The target is the ferredoxin-type protein NapF from Alphaproteobacteria, possibly a single domain of it.

Target sequence: MTTQHSRRNFLRGQLSRPEAPLMRPPGAQARFSQLCTGCGDCLRACPEAILIRQPDAPEPALPLVDFSQGACTFCGACAEACETGALRPEAVPDWPWTATITDTCLSLVGISCRACEDACEPRAIRFRLMTGGRAAPTLDPAQCTGCGECAITCPAGAVSFEQRESLTEAVR

Starting nanobody, numbered sequentially along the chain: EVKLVESGGGLVQPGGSLRLSCAASGSISSFLAIGWYRQTPGKQRDLVADITSDGELYYGDSVKGRFTISRDNTKNTVYLQMNSLKPEDTAVYYCYGEDRSYNLYWGQGTQVTVSS

All structures and effects on binding are computed estimates, and none has been tested experimentally.

Design 1, with the starting nanobody as parent, mutates glutamate 56 to aspartate, tyrosine 58 to threonine, serine 101 to leucine and asparagine 103 to glutamate. In CDR2, Glu56 salt-bridges target Arg31 and Tyr58 grazes it. In CDR3, Ser101 and Asn103 hold the target's Glu19–Leu22 loop through packing and hydrogen bonds to its backbone. After these mutations, the binder is predicted to hold on more loosely than the parent, which is retained. Asp56 keeps the salt bridge, Thr58 hydrogen-bonds to Arg31, and Leu101 reaches target Trp97. However, the pose shifts and both bonds to the loop disappear, perhaps partly because target Glu19 repels Glu103.

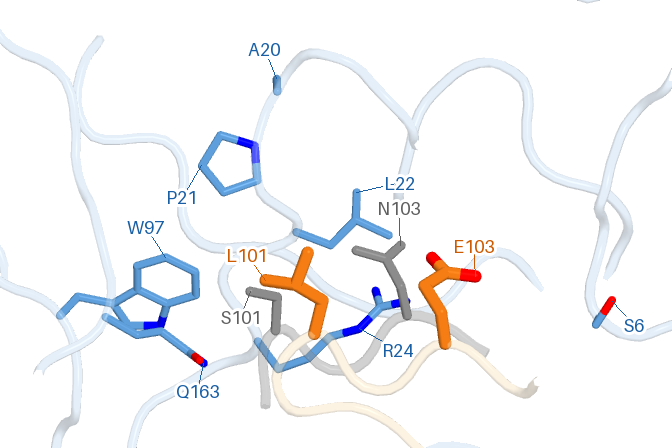
Serine 101 to leucine and asparagine 103 to glutamate near target Pro21, Leu22 and Trp97, with old side chains gray, new ones orange and target residues blue. These views use one predicted model apiece and draw its polar contacts as dashes; the text follows the consensus of the predictions, so the two can differ.

Design 2 mutates aspartate 50 to threonine, leucine 57 to isoleucine and tyrosine 96 to isoleucine. Asp50 of CDR2 salt-bridges target Arg31, Leu57 brushes that arginine, and Tyr96 of CDR3 hydrogen-bonds to target Gln34. If these mutations are made, the binder is expected to bind far worse. No reliable pose emerges, plausibly because a charge pair and a hydrogen bond are removed together.

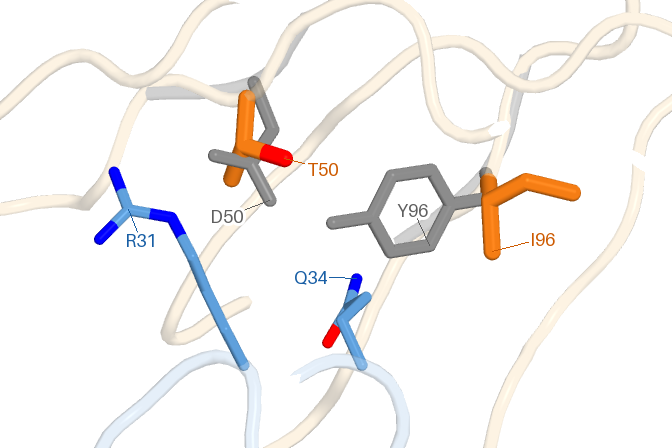
Aspartate 50 to threonine and tyrosine 96 to isoleucine, overlaid on the parent's pose beside target Arg31 and Gln34.

Design 3 mutates tyrosine 96 to arginine and tyrosine 102 to phenylalanine. Tyr96 bonds to target Gln34, while Tyr102 packs against target Arg24, Ala28 and Phe32 and hydrogen-bonds to the Ala28 backbone. So modified, the binder is predicted to bind much less readily. In a shifted pose, Arg96 only skims target Ser33 and Gln34, and Phe102 keeps the packing without the hydrogen bond. Both tyrosine hydroxyls may therefore matter.

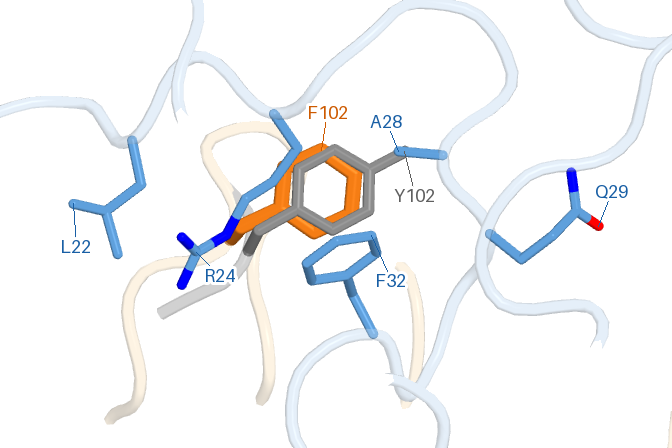
Tyrosine 102 to phenylalanine among target Arg24, Ala28 and Phe32.

Design 4 mutates aspartate 50 to alanine, leucine 104 to glutamine and tyrosine 105 to phenylalanine. Asp50 pairs with target Arg31, while at the end of CDR3, Leu104 grazes target Ser33 and Tyr105 rests on target Pro18. The modeled hold is far looser than the parent's, with no dependable pose. The likeliest cause is that alanine cannot balance the arginine's charge.

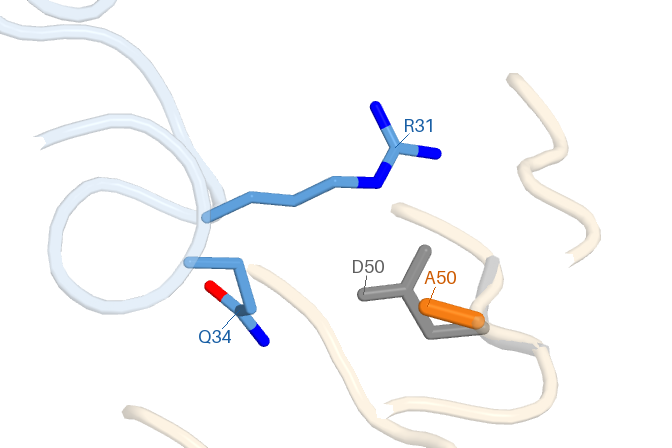
Aspartate 50 to alanine, superimposed on the parent's pose near target Arg31 and Gln34.

Design 5 mutates isoleucine 51 to threonine, tyrosine 58 to leucine and tyrosine 105 to asparagine. Ile51 of CDR2 has no stable target contact, Tyr58 lightly touches target Arg31, and Tyr105 lies against target Pro18. With these mutations, the binder is expected to bind better, and it becomes the parent. Thr51 and Asn105 make no lasting contact, but the pose shifts, Leu58 packs against Arg31, and binder Arg100 gains a hydrogen bond to the target Arg164 backbone. These contacts may explain the gain, though no single mutation can be credited.

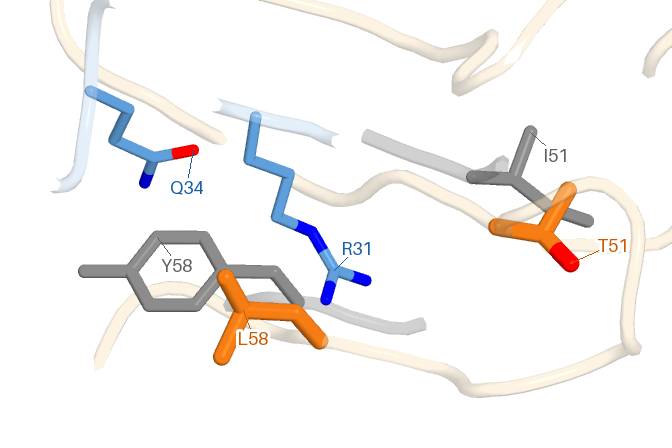
Tyrosine 58 to leucine and isoleucine 51 to threonine, with target Arg31 and Gln34.

Design 6 mutates leucine 32 to glutamine, alanine 33 to leucine and leucine 58 to tyrosine. In CDR1, Leu32 packs against target Ala30 and Ala33 grazes target Arg31, which Leu58 also contacts. This binder is predicted to bind far less readily than the parent and has no convincing pose. A larger side chain at binder position 33 may crowd the space around Arg31.

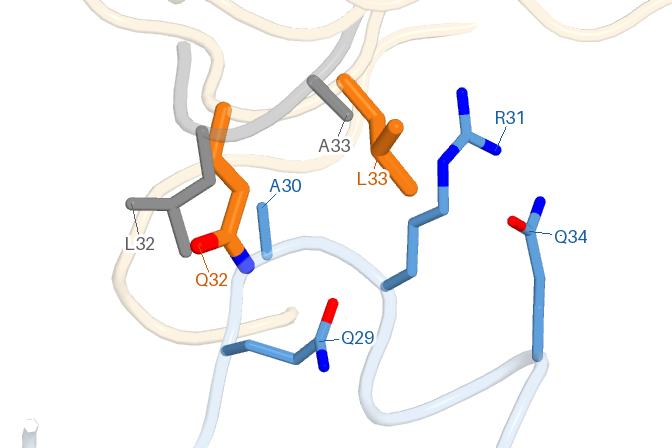
Alanine 33 to leucine and leucine 32 to glutamine near target Ala30 and Arg31.

Design 7 mutates aspartate 50 to tyrosine, leucine 58 to isoleucine, glutamate 98 to glutamine and arginine 100 to phenylalanine. Asp50, Leu58 and CDR3's Glu98 surround target Arg31, with Glu98 bonding to the backbone of target Arg31 and Phe32. Arg100 bonds to target Gln163 and Arg164. After these mutations, the predicted grip is much looser and the pose is unresolved. Removing two negative charges around one arginine probably contributes.

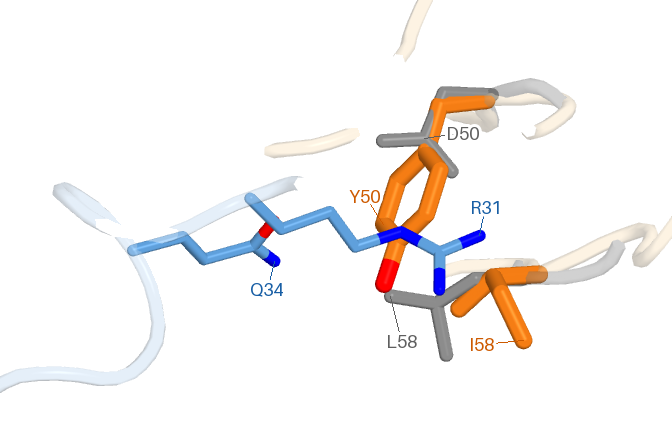
Aspartate 50 to tyrosine and leucine 58 to isoleucine, placed on the parent's pose by target Arg31 and Gln34.

Design 8 mutates serine 29 to threonine, glutamate 98 to aspartate and asparagine 103 to valine. Ser29 of CDR1 touches target Glu169, Glu98 bonds to the target backbone at Arg31 and Phe32, and Asn103 contacts target Glu19, Ala20 and Leu22. If these mutations are made, binding is expected to be far worse. No trustworthy pose is found. Aspartate preserves the charge but may be too short to reach that backbone.

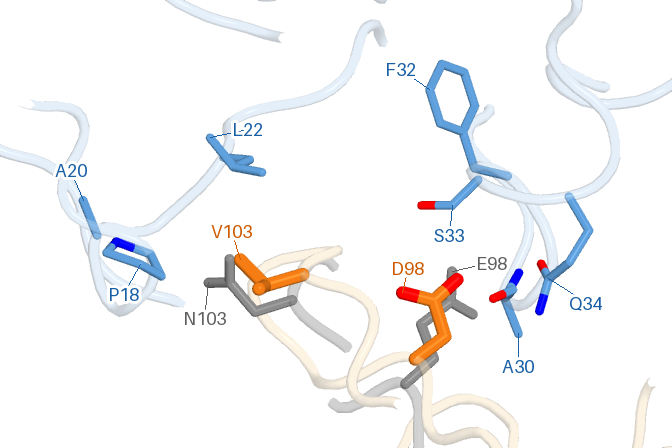
Glutamate 98 to aspartate and asparagine 103 to valine, with target Ala20, Leu22 and Phe32.

Design 9 mutates leucine 58 to methionine, glutamate 98 to serine and arginine 100 to lysine. Leu58 and Glu98 lie against target Arg31, and Arg100 engages target Gln163 and Arg164. The resulting binder is predicted to bind much less readily, without a credible pose. Serine lacks both glutamate's reach and its charge, and with designs 7 and 8 this suggests that both are needed.

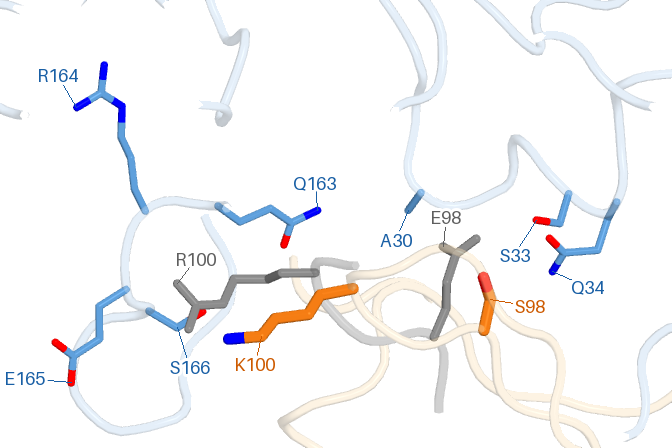
Arginine 100 to lysine and glutamate 98 to serine near target Ala30, Gln163 and Arg164.

Design 10 mutates alanine 33 to leucine and asparagine 105 to tyrosine. Ala33 is at the edge of target Arg31, and Asn105 has no persistent target contact. The modeled hold is far looser than the parent's, and the pose is uncertain. Tyr105 is compatible with a defined pose in the starting nanobody, so crowding by Leu33 is the more likely cause.

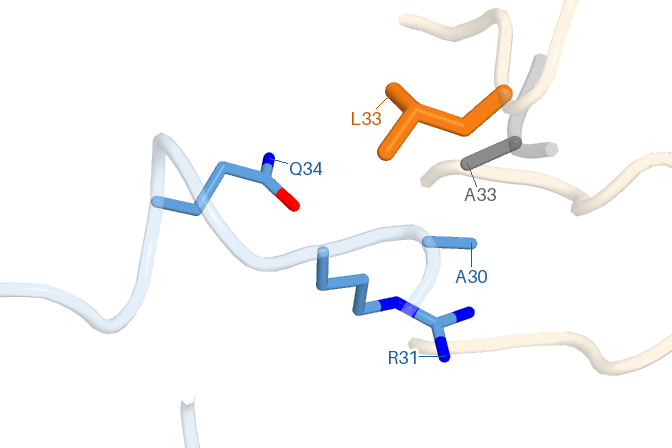
Alanine 33 to leucine beside target Ala30, Arg31 and Gln34.

Design 11 mutates serine 30 to histidine, leucine 32 to tryptophan, serine 53 to asparagine and serine 101 to proline. Ser30 of CDR1 and Ser53 of CDR2 lack steady contacts, Leu32 meets target Ala30, and Ser101 forms a backbone-to-backbone hydrogen bond with target Leu22. With these mutations, the binder is expected to bind far worse. No reliable pose results. Proline restricts the backbone and lacks an amide hydrogen, which could disrupt the Leu22 pairing, and tryptophan may be too bulky beside Ala30.

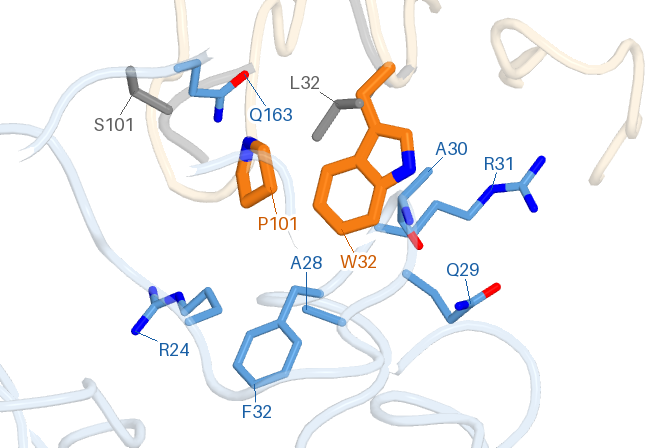
Serine 101 to proline and leucine 32 to tryptophan, overlaid on the parent's pose with target Arg24, Ala30 and Gln163.

Design 12 mutates leucine 32 to glutamine, leucine 58 to tyrosine, arginine 100 to tyrosine and asparagine 103 to leucine. Leu32 contacts target Ala30, Leu58 target Arg31, Arg100 target Gln163 and Arg164, and Asn103 the target's Glu19–Leu22 loop. The binder is now predicted to bind more readily and replaces the parent. Gln32 and Tyr58 preserve the packing, Tyr100 keeps only the backbone bond to Gln163, and Leu103 lies against Glu19 and Leu22 without a hydrogen bond. As the pose shifts, binder Tyr102 gains contact with target Gln29, while binder Glu56 loses its bonds to Arg31. Nonpolar packing by Leu103 may help, but the contacts do not clearly explain the gain. Design 6 shares Gln32 and Tyr58, which further implicates its Leu33.

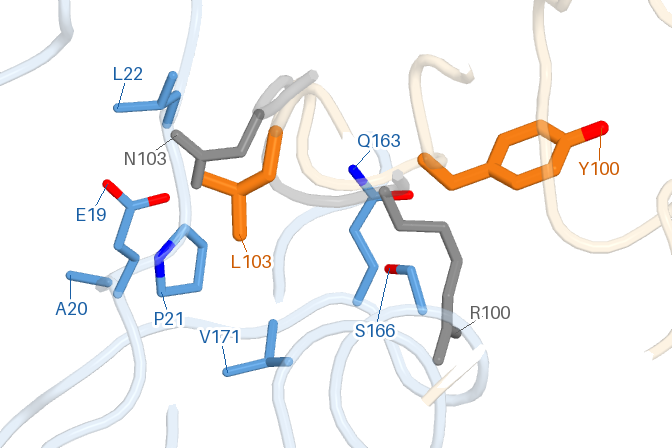
Arginine 100 to tyrosine and asparagine 103 to leucine, with target Glu19, Leu22 and Gln163.

Design 13 mutates serine 30 to arginine and tyrosine 58 to glutamine. Ser30 makes no steady contact, and Tyr58 packs against target Arg31. After these mutations, the binder is predicted to hold on more tightly, and both are carried forward. Gln58 keeps the packing and hydrogen-bonds to target Gln34. Binder Asp50 also bonds to Gln34, and Glu56 recovers its salt bridge and backbone bond to Arg31. Glutamine's slim, polar side chain seems to suit this network, although Arg30, still without stable contact, could contribute indirectly.

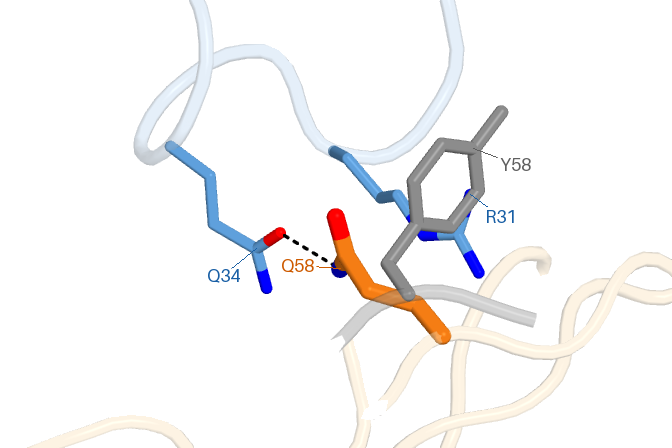
Tyrosine 58 to glutamine beside target Arg31 and Gln34.

Design 14 mutates tyrosine 96 to phenylalanine, tyrosine 102 to tryptophan and leucine 104 to valine. Tyr96 bonds to target Gln34, Tyr102 sits among target Arg24, Ala28, Gln29 and Phe32, and Leu104 brushes target Ser33. If these mutations are made, the binder is expected to bind worse. Trp102 extends to target Pro96 and Trp97 and bonds to the backbone of Gln29 instead of Ala28. Val104 loses contact, and Phe96 cannot hydrogen-bond to Gln34. The added packing apparently fails to compensate.

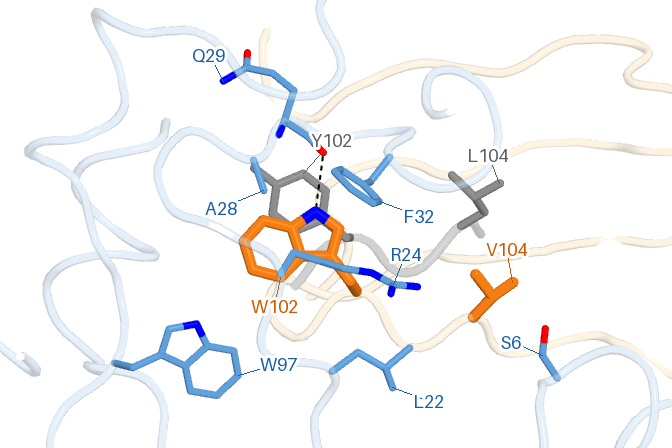
Tyrosine 102 to tryptophan and leucine 104 to valine, with target Arg24, Ala28, Gln29, Phe32 and Trp97.

Design 15 mutates glutamine 32 to threonine, leucine 57 to isoleucine and serine 101 to aspartate. Gln32 contacts target Ala30, Leu57 grazes target Arg31, and Ser101 touches target Pro21 and pairs with the Leu22 backbone. This binder is predicted to bind far less readily. All three new residues keep these contacts, and binder Tyr102's loss of target Gln29 seems too small to explain the drop. Placing a charge against nonpolar Pro21 may be costly.

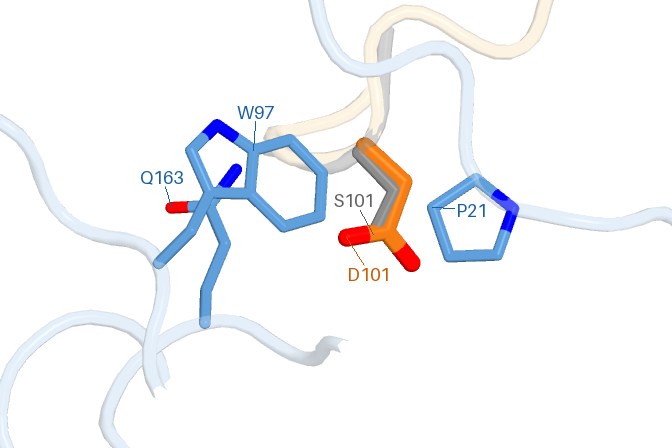
Serine 101 to aspartate near target Pro21, Trp97 and Gln163.

Design 16 mutates glutamine 32 to leucine, glutamine 58 to tyrosine and tyrosine 100 to arginine, all starting residues. Gln32 touches target Ala30, Gln58 target Arg31 and Gln34, and Tyr100 target Gln163. The modeled hold is far looser than the parent's. Leu32 and Arg100 keep their contacts, but Tyr58 only skims Arg31, and Gln34 loses its bonds to binder positions 50 and 58. This is consistent with a role for Gln58, without isolating it.

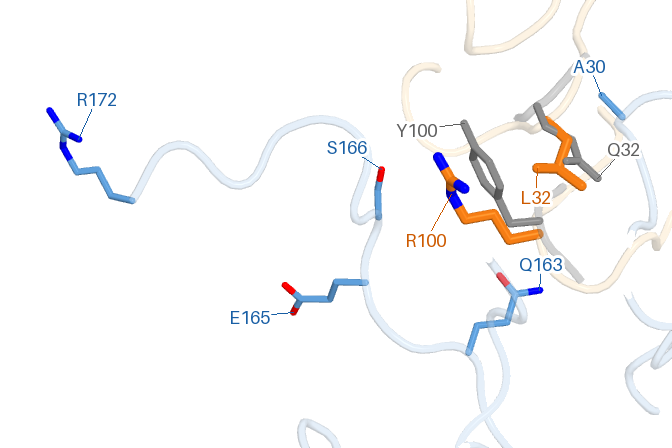
Tyrosine 100 to arginine and glutamine 32 to leucine, with target Ala30 and Gln163.

Design 13 is the best overall, with a confidently modeled interface and far better predicted binding than the starting nanobody. It carries Arg30, Gln32, Thr51, Gln58, Tyr100, Leu103 and Asn105.

Its sequence is: EVKLVESGGGLVQPGGSLRLSCAASGSISRFQAIGWYRQTPGKQRDLVADTTSDGELQYGDSVKGRFTISRDNTKNTVYLQMNSLKPEDTAVYYCYGEDYSYLLNWGQGTQVTVSS

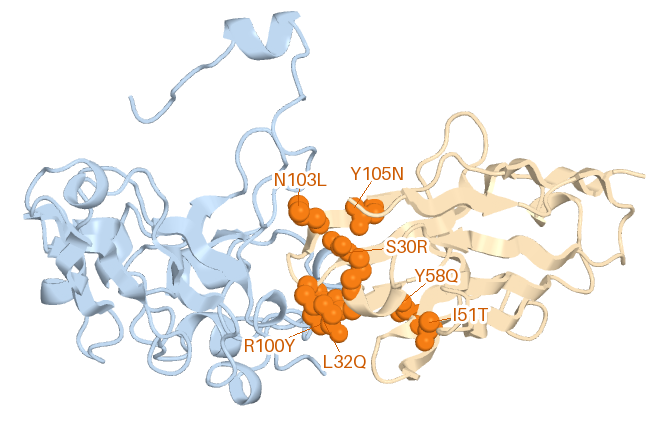
The complete complex of design 13, with the target pale blue, the binder pale orange and side chains that differ from the start as orange spheres.

The predictions favor a polar network around target Arg31 and Gln34, where a loop enters a helix. Arg31 is best met by acidic side chains at binder positions 50 and 56, with a full-length glutamate at 98 reaching its backbone. Gln34 favors hydrogen-bonding partners: framework Tyr37, Asp50, Gln58 and Tyr96. Elsewhere, the preferred CDR3 places Tyr102 among target Arg24, Ala28, Gln29 and Phe32, small neutral Ser101 and nonpolar Leu103 along the target's Glu19–Leu22 loop, and the Tyr100 backbone against target Gln163.

Because mutations occur in groups, individual preferences remain inferences. With that caveat, the predictions argue against replacing binder Asp50 or Glu98, losing the hydroxyl of Tyr96 or Tyr102, enlarging Ala33, putting a bulky residue or proline at 101, or placing an acidic side chain at 101 or 103.